# Minibinder variants against a Methylobacterium GspE N-terminal domain protein

The target was the type II secretion system protein GspE N-terminal domain-containing protein from Methylobacterium.

Target sequence, possibly a single domain: MATDRTINVLLRQGLLSQGDVDAVSDAIIATPSSRLVPVGAAHTLNLTRFLRTHAFVGKTLRDPDASLTLKKAALNKVILMAQLEVR

Starting minibinder: SPEVMRTVNEILEELKPIKGMEDQFAHIFEKAKELLKKGPPIEDVVEIFNKAFDAVLEEWARQ

Structure prediction before any mutation:
Amino acid sequence: MATDRTINVLLRQGLLSQGDVDAVSDAIIATPSSRLVPVGAAHTLNLTRFLRTHAFVGKTLRDPDASLTLKKAALNKVILMAQLEVR
Amino acid sequence: SPEVMRTVNEILEELKPIKGMEDQFAHIFEKAKELLKKGPPIEDVVEIFNKAFDAVLEEWARQ
């Protein structure tokens, strides 16, 4: 009984908008040390787990030599796979 | 663009001896950082990054 509650699935179901995705991406880049990040009205991202799962993104976000553009590009590759919890 | 694809292919050749998907992603990030310093327009660097990254994802998905 596995139910994927990924950003991609929630987008396809209409429960999240692209604006919600852009907002969580901006929040992650702004504060990568956060443990929990709200996503839309009803969901939460466990950021600690997400960055542990995608270690290269975590490294990039903390790299002082990585530009904002590269951080966004890296995050965009994995953000749709992020599993969310219901709030 | 042919210049972008040549760079993508060079990166993919450099990835062949690298074991592990995360290490291949790390290499692509380092190459992108170098490119941003050296000259291609930022749009081309992003395209190079995306194409190399997608190729790695596709290769690993086949395994």

All structures and binding effects here were computed, and only experiments could confirm them.

## Step 1: K to W at position 33

K33 sat in the binder's second helix, with unknown contacts because the starting design could not be placed reliably on the target. Think of this swap as a predicted downgrade to binding. The tryptophan variant's placement was also uncertain, so contacts could not explain the result. The starting design remained the parent, the best design so far and the basis for the next swap.

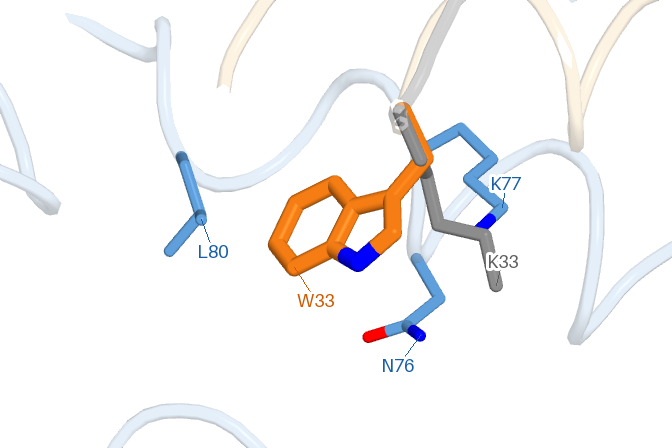
K (gray) to W (orange) at binder position 33, with the old binder laid onto the new pose and target residues N76, K77 and L80 in blue. Dashes in these pictures mark polar contacts in a single prediction; the discussion ignores those that don't recur across predictions.

## Step 2: F to W at position 29

The binder's F29, also in helix 2 and without known partners, was exchanged for a larger aromatic residue. Assessed against the target, the variant showed a loss in predicted affinity. No dependable binding mode emerged to suggest why, and F29 stayed.

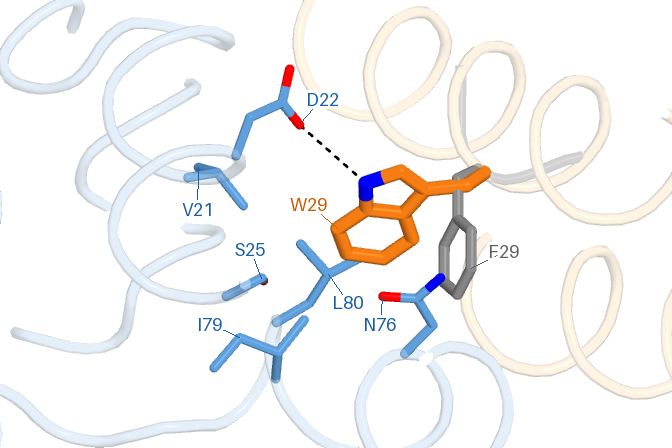
F to W at binder position 29, with the old binder overlaid on the new pose, near target V21, D22, S25, N76, I79 and L80.

## Step 3: E to V at position 22

This swap replaced the binder's acidic E22, a helix 2 residue whose contacts were unresolved, with a small, branched hydrophobic one. Per the model, it probably lowered affinity for the target. Valine suits helices less well than glutamate, but the complex was too uncertain to establish a cause. The swap was dropped.

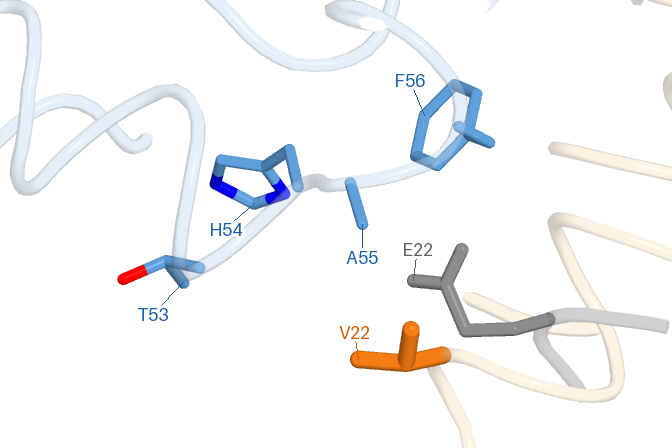
E to V at binder position 22, with target T53, H54, A55 and F56.

## Step 4: I to S at position 42

I42, early in the binder's third helix and with no assignable contacts, became a small polar serine. The modelled interface after this swap was plausibly less stable. The binder still had no settled orientation, leaving the loss unexplained, and the parent kept I42.

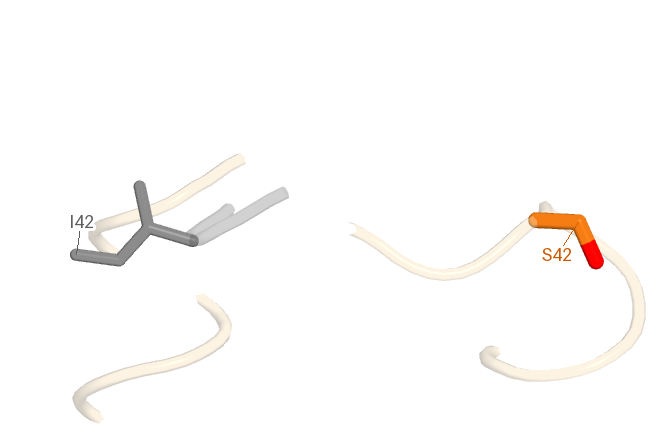
I to S at binder position 42, with the old binder overlaid on the new pose and no target residue near enough to draw.

## Step 5: K to Q at position 33

Glutamine removed the charge of the binder's K33, whose partners were unknown, while keeping a long polar side chain. Predicted binding strength seemed lower than for the parent. As with tryptophan here, the structure was too doubtful to interpret, and lysine was retained.

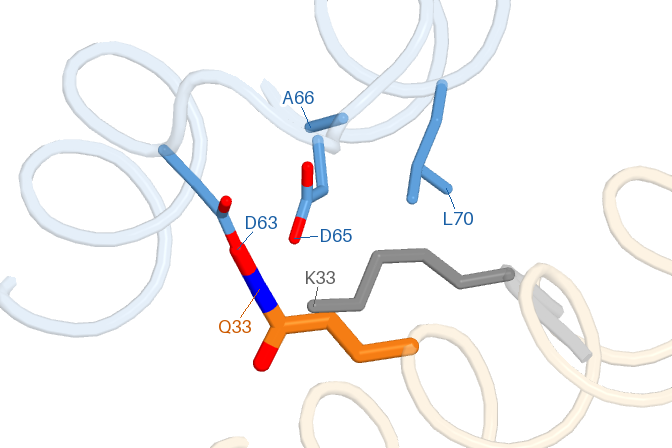
K to Q at binder position 33, with target D63, D65, A66 and L70.

## Step 6: A to M at position 32

The binder's small A32 in helix 2, with no established contacts, gave way to a long, flexible methionine. The swap amounted to a downgrade in computed binding. No trustworthy placement showed what the extra bulk did, and the parent was unchanged.

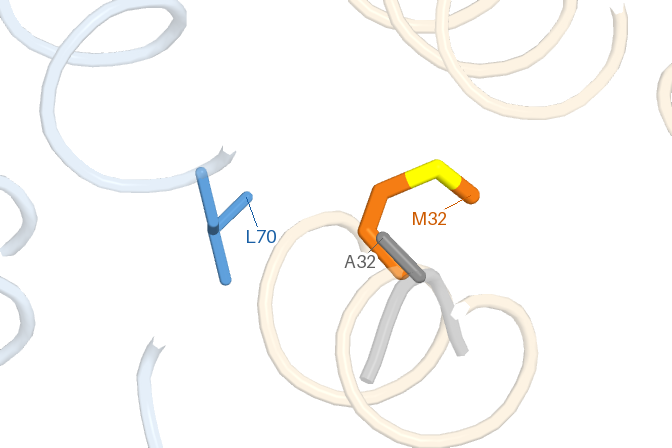
A to M at binder position 32, with target L70.

## Step 7: F to W at position 49

Tryptophan enlarged the aromatic side chain of the binder's F49 in helix 3, whose contacts were likewise undetermined. Against the target, this variant registered a predicted loss in affinity. Its docking stayed ambiguous and offered no explanation, and the swap was set aside.

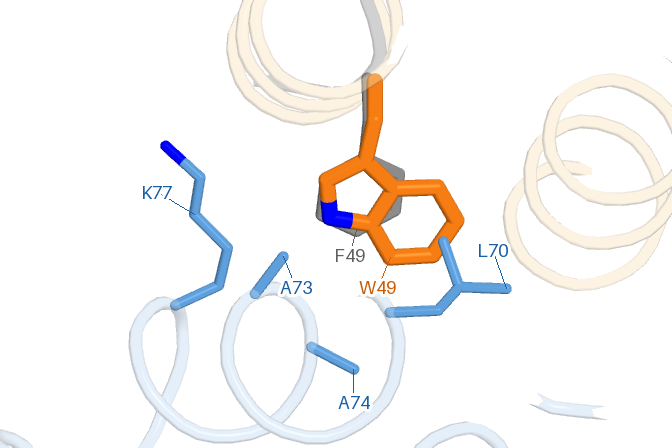
F to W at binder position 49, with target L70, A73, A74 and K77.

## Step 8: L to H at position 36

The binder's L36, late in helix 2 and without known target partners, became a more polar histidine. Per the model, this probably boosted affinity by a large margin.

The binder could now be placed with confidence, with helices 2 and 3 against the target. Yet H36 made no consistent target contact, so direct interactions did not explain the gain. One possibility is that removing a hydrophobic side chain disfavored competing arrangements. The H36 variant became the parent.

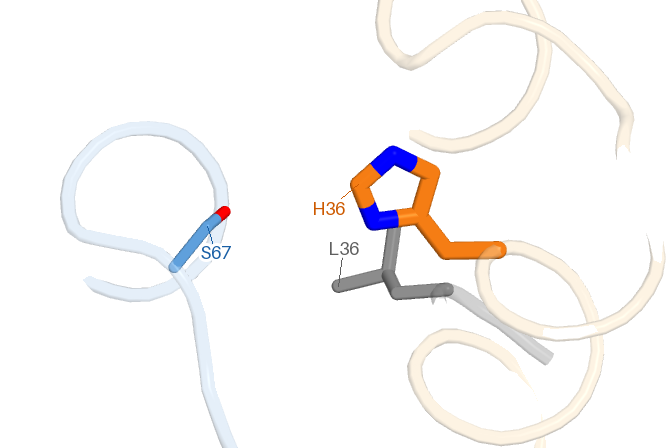
L to H at binder position 36, with target S67.

## Step 9: V to M at position 46

In the parent, V46 of helix 3 only grazed target T69 and A73. With methionine there, the predicted interface was plausibly less stable.

M46 rested more fully against both residues, and binder L57 gained a contact with target K77. The added packing did not account for the loss, though fitting a longer side chain there may have carried a cost. V46 stayed.

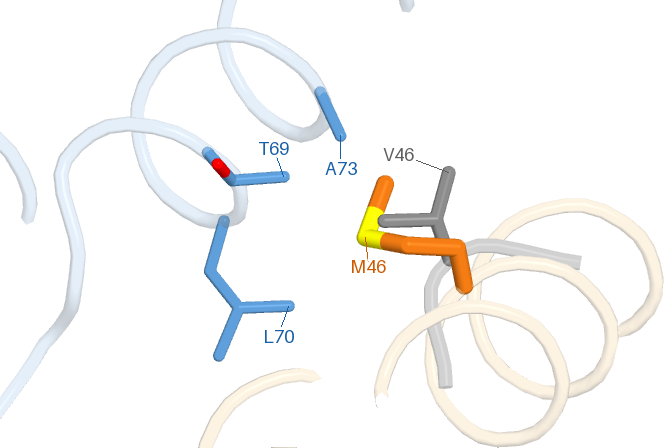
V to M at binder position 46, with target T69, L70 and A73.

## Step 10: F to N at position 29

The parent's F29 lay against a largely nonpolar patch formed by target F56, T60, A66, L70 and A74. With asparagine in its place, predicted binding strength seemed far lower than for the parent.

The variant no longer had a reliable position on the target. A short polar amide was presumably a poor substitute for a ring covering so much hydrophobic surface, and the swap was discarded.

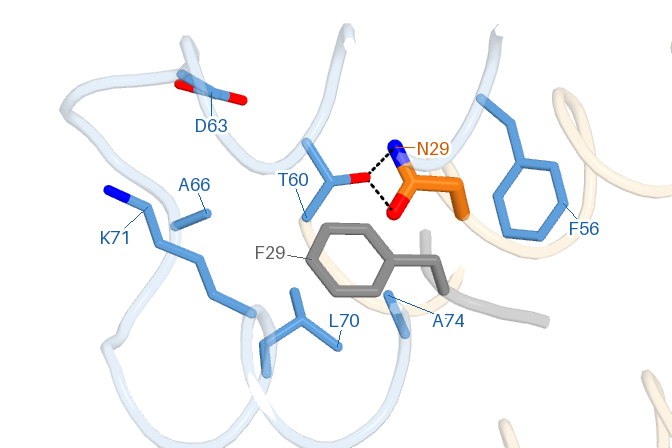
F to N at binder position 29, with target F56, T60, D63, A66, L70, K71 and A74.

## Step 11: F to W at position 29, alongside H36

Tryptophan was tried again, now in a parent whose F29 was modelled against target F56, T60, A66, L70 and A74. Think of it as a downgrade to predicted binding.

W29 kept most of those partners, reached target D63 and K71, and formed a hydrogen bond to D63. However, it lost target F56, and binder F49 lost target L70. The larger ring probably disturbed the nonpolar fit by more than the hydrogen bond repaid. F29 was kept.

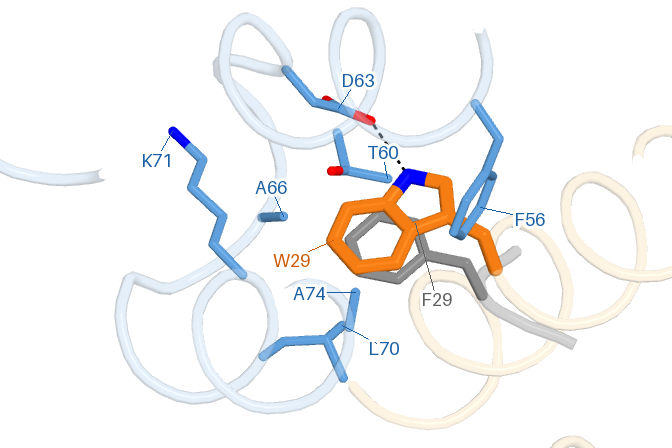
F to W at binder position 29, with target F56, T60, D63, A66, L70, K71 and A74.

## Step 12: L to M at position 57

The binder's L57 in helix 3, which leaned on target M81, became methionine. Evaluated against the target, the variant showed a gain in computed affinity.

M57 touched the same target residue, so no new partner explained the improvement. An unbranched, flexible side chain may simply have fitted M81 more comfortably. The new parent carried H36 and M57.

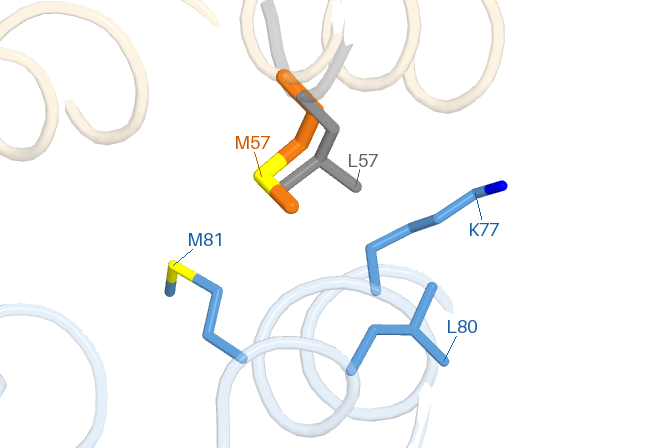
L to M at binder position 57, with target K77, L80 and M81.

## Step 13: F to A at position 29

Alanine removed the ring with which binder F29 covered target F56, T60, A66, L70 and A74. According to the model, this probably lowered affinity.

A29 only brushed target T60 and L70. Binder E22 lost its hydrogen bond to target H54, binder M57 left target M81, and binder F53 traded target V78 for F56. A new salt bridge joined binder K37 to target D65. These scattered changes suggested that the binder shifted once the ring was gone, and the swap was dropped.

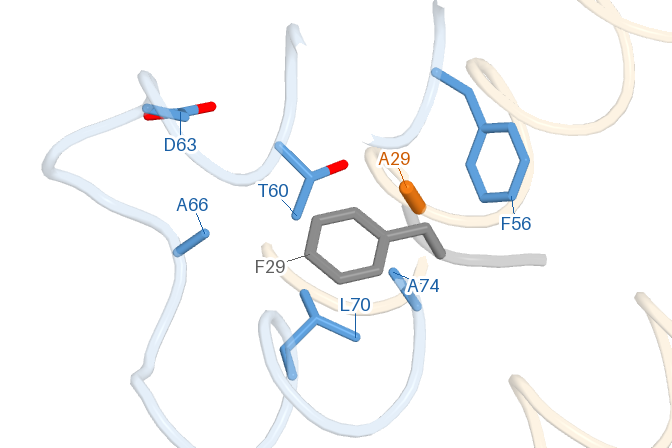
F to A at binder position 29, with target F56, T60, D63, A66, L70 and A74.

## Step 14: F to H at position 49

The parent's F49 sat along a target helix, touching L70, A73, A74 and K77. After the swap to histidine, the computed interface was plausibly far less stable.

No well-defined complex remained. Histidine's smaller, more polar ring likely matched this leucine and alanine surface poorly. Given the earlier loss with tryptophan, aromatic character alone appeared insufficient here, and F49 stayed.

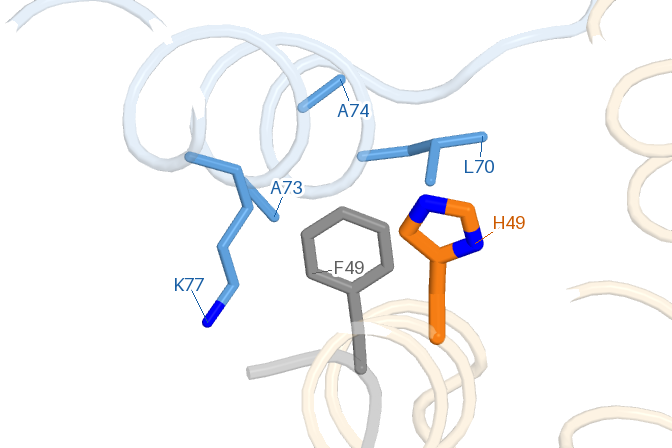
F to H at binder position 49, with target L70, A73, A74 and K77.

## Step 15: V to F at position 45

The binder's V45 in helix 3 made only glancing contact with target L70. Modelled binding strength for the phenylalanine variant seemed much lower than for the parent.

Its placement became uncertain, so no new contacts could be assigned. The ring may have crowded either the interface or the binder's own helices. The parent retained V45.

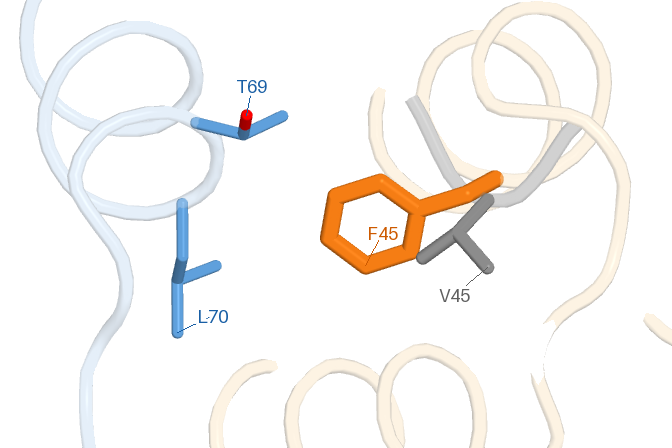
V to F at binder position 45, with target T69 and L70.

## Step 16: K to F at position 33

The parent's K33 lay against target loop residues D63, D65 and A66, forming a salt bridge with D63. Swapping it for phenylalanine came out as a predicted downgrade to binding.

F33 touched target T60, A66 and L70, and the salt bridge was gone. Binder F29 lost target A66 and L70 and gained V78, while binder H36 reached target L70. Binder E30 also no longer sat close to the like-charged target D63, but that relief was evidently not enough. A preference for positive charge beside this acidic loop would fit the losses with tryptophan and glutamine too. K33 was kept.

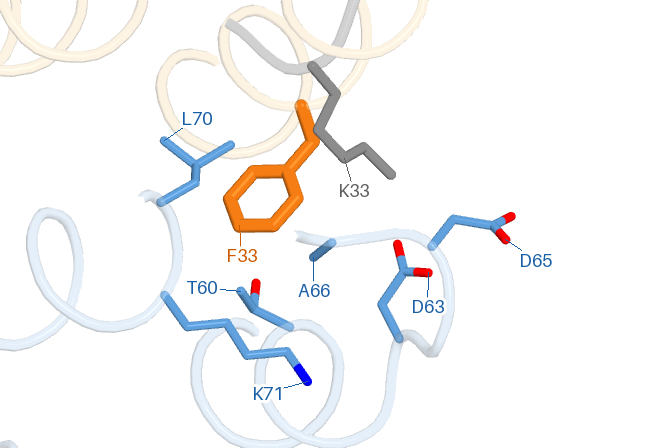
K to F at binder position 33, with target T60, D63, D65, A66, L70 and K71.

## Step 17: F to M at position 53

The binder's F53 in helix 3, which contacted target K77 and V78, became methionine. Set against the target, this variant showed a large gain in predicted affinity.

M53 kept target K77 but no longer reached V78. Binder M57 gained contact with K77, while binder F49 lost it. These changes alone did not explain so large an effect, though a slimmer, flexible side chain may have let helix 3 settle more favorably. The swap was carried forward.

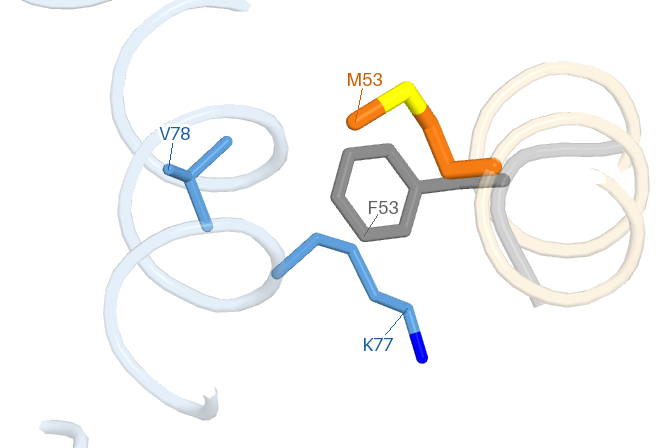
F to M at binder position 53, with target K77 and V78.

## The design with H36, M53 and M57

The best design overall combined L to H at position 36, F to M at position 53 and L to M at position 57. Its predicted binding was far better than the starting design's, and its interface was modelled with confidence.

Final sequence: SPEVMRTVNEILEELKPIKGMEDQFAHIFEKAKELHKKGPPIEDVVEIFNKAMDAVMEEWARQ

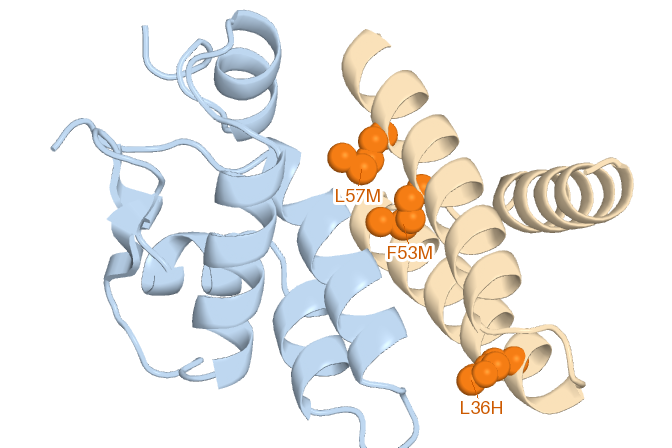
The whole final complex, with the target in pale blue, the binder in pale orange and the side chains that differ from the start as orange spheres.

## What the predictions favor for this target

The predictions favored a nonpolar center supplied by binder helices 2 and 3. Binder F29 covered target F56, T60, A66, L70 and A74, and binder F49 covered target L70, A73 and A74. Phenylalanine beat every alternative tried at both positions. Binder F25 extended this surface to target F56, V78 and M81, and binder M21 also met M81, though neither position was varied.

Methionine was preferred at binder positions 53 and 57, where both side chains lay against target K77 and M57 also reached target M81. Lysine offers a hydrocarbon stem as well as a charged tip, and K77 was further engaged by packing from binder N50 and a salt bridge from binder D54.

At the polar edges, the predictions favored binder K33, paired with target D63, and binder E22, hydrogen bonded to target H54 and the backbone of A55 and F56. Binder E30 remained near target D63, a possible repulsion that no swap tested directly. Histidine was strongly preferred over leucine at binder position 36 despite having no steady target partner.

Modest nonpolar side chains completed the fit, with binder A32, I42 and V46 against target L70, T69 and A73, respectively. The predictions argued against adding bulk at binder positions 32, 45 and 46, putting serine at 42, removing the charge at 22 or 33, and making the side chains at 29 and 49 larger, smaller or more polar.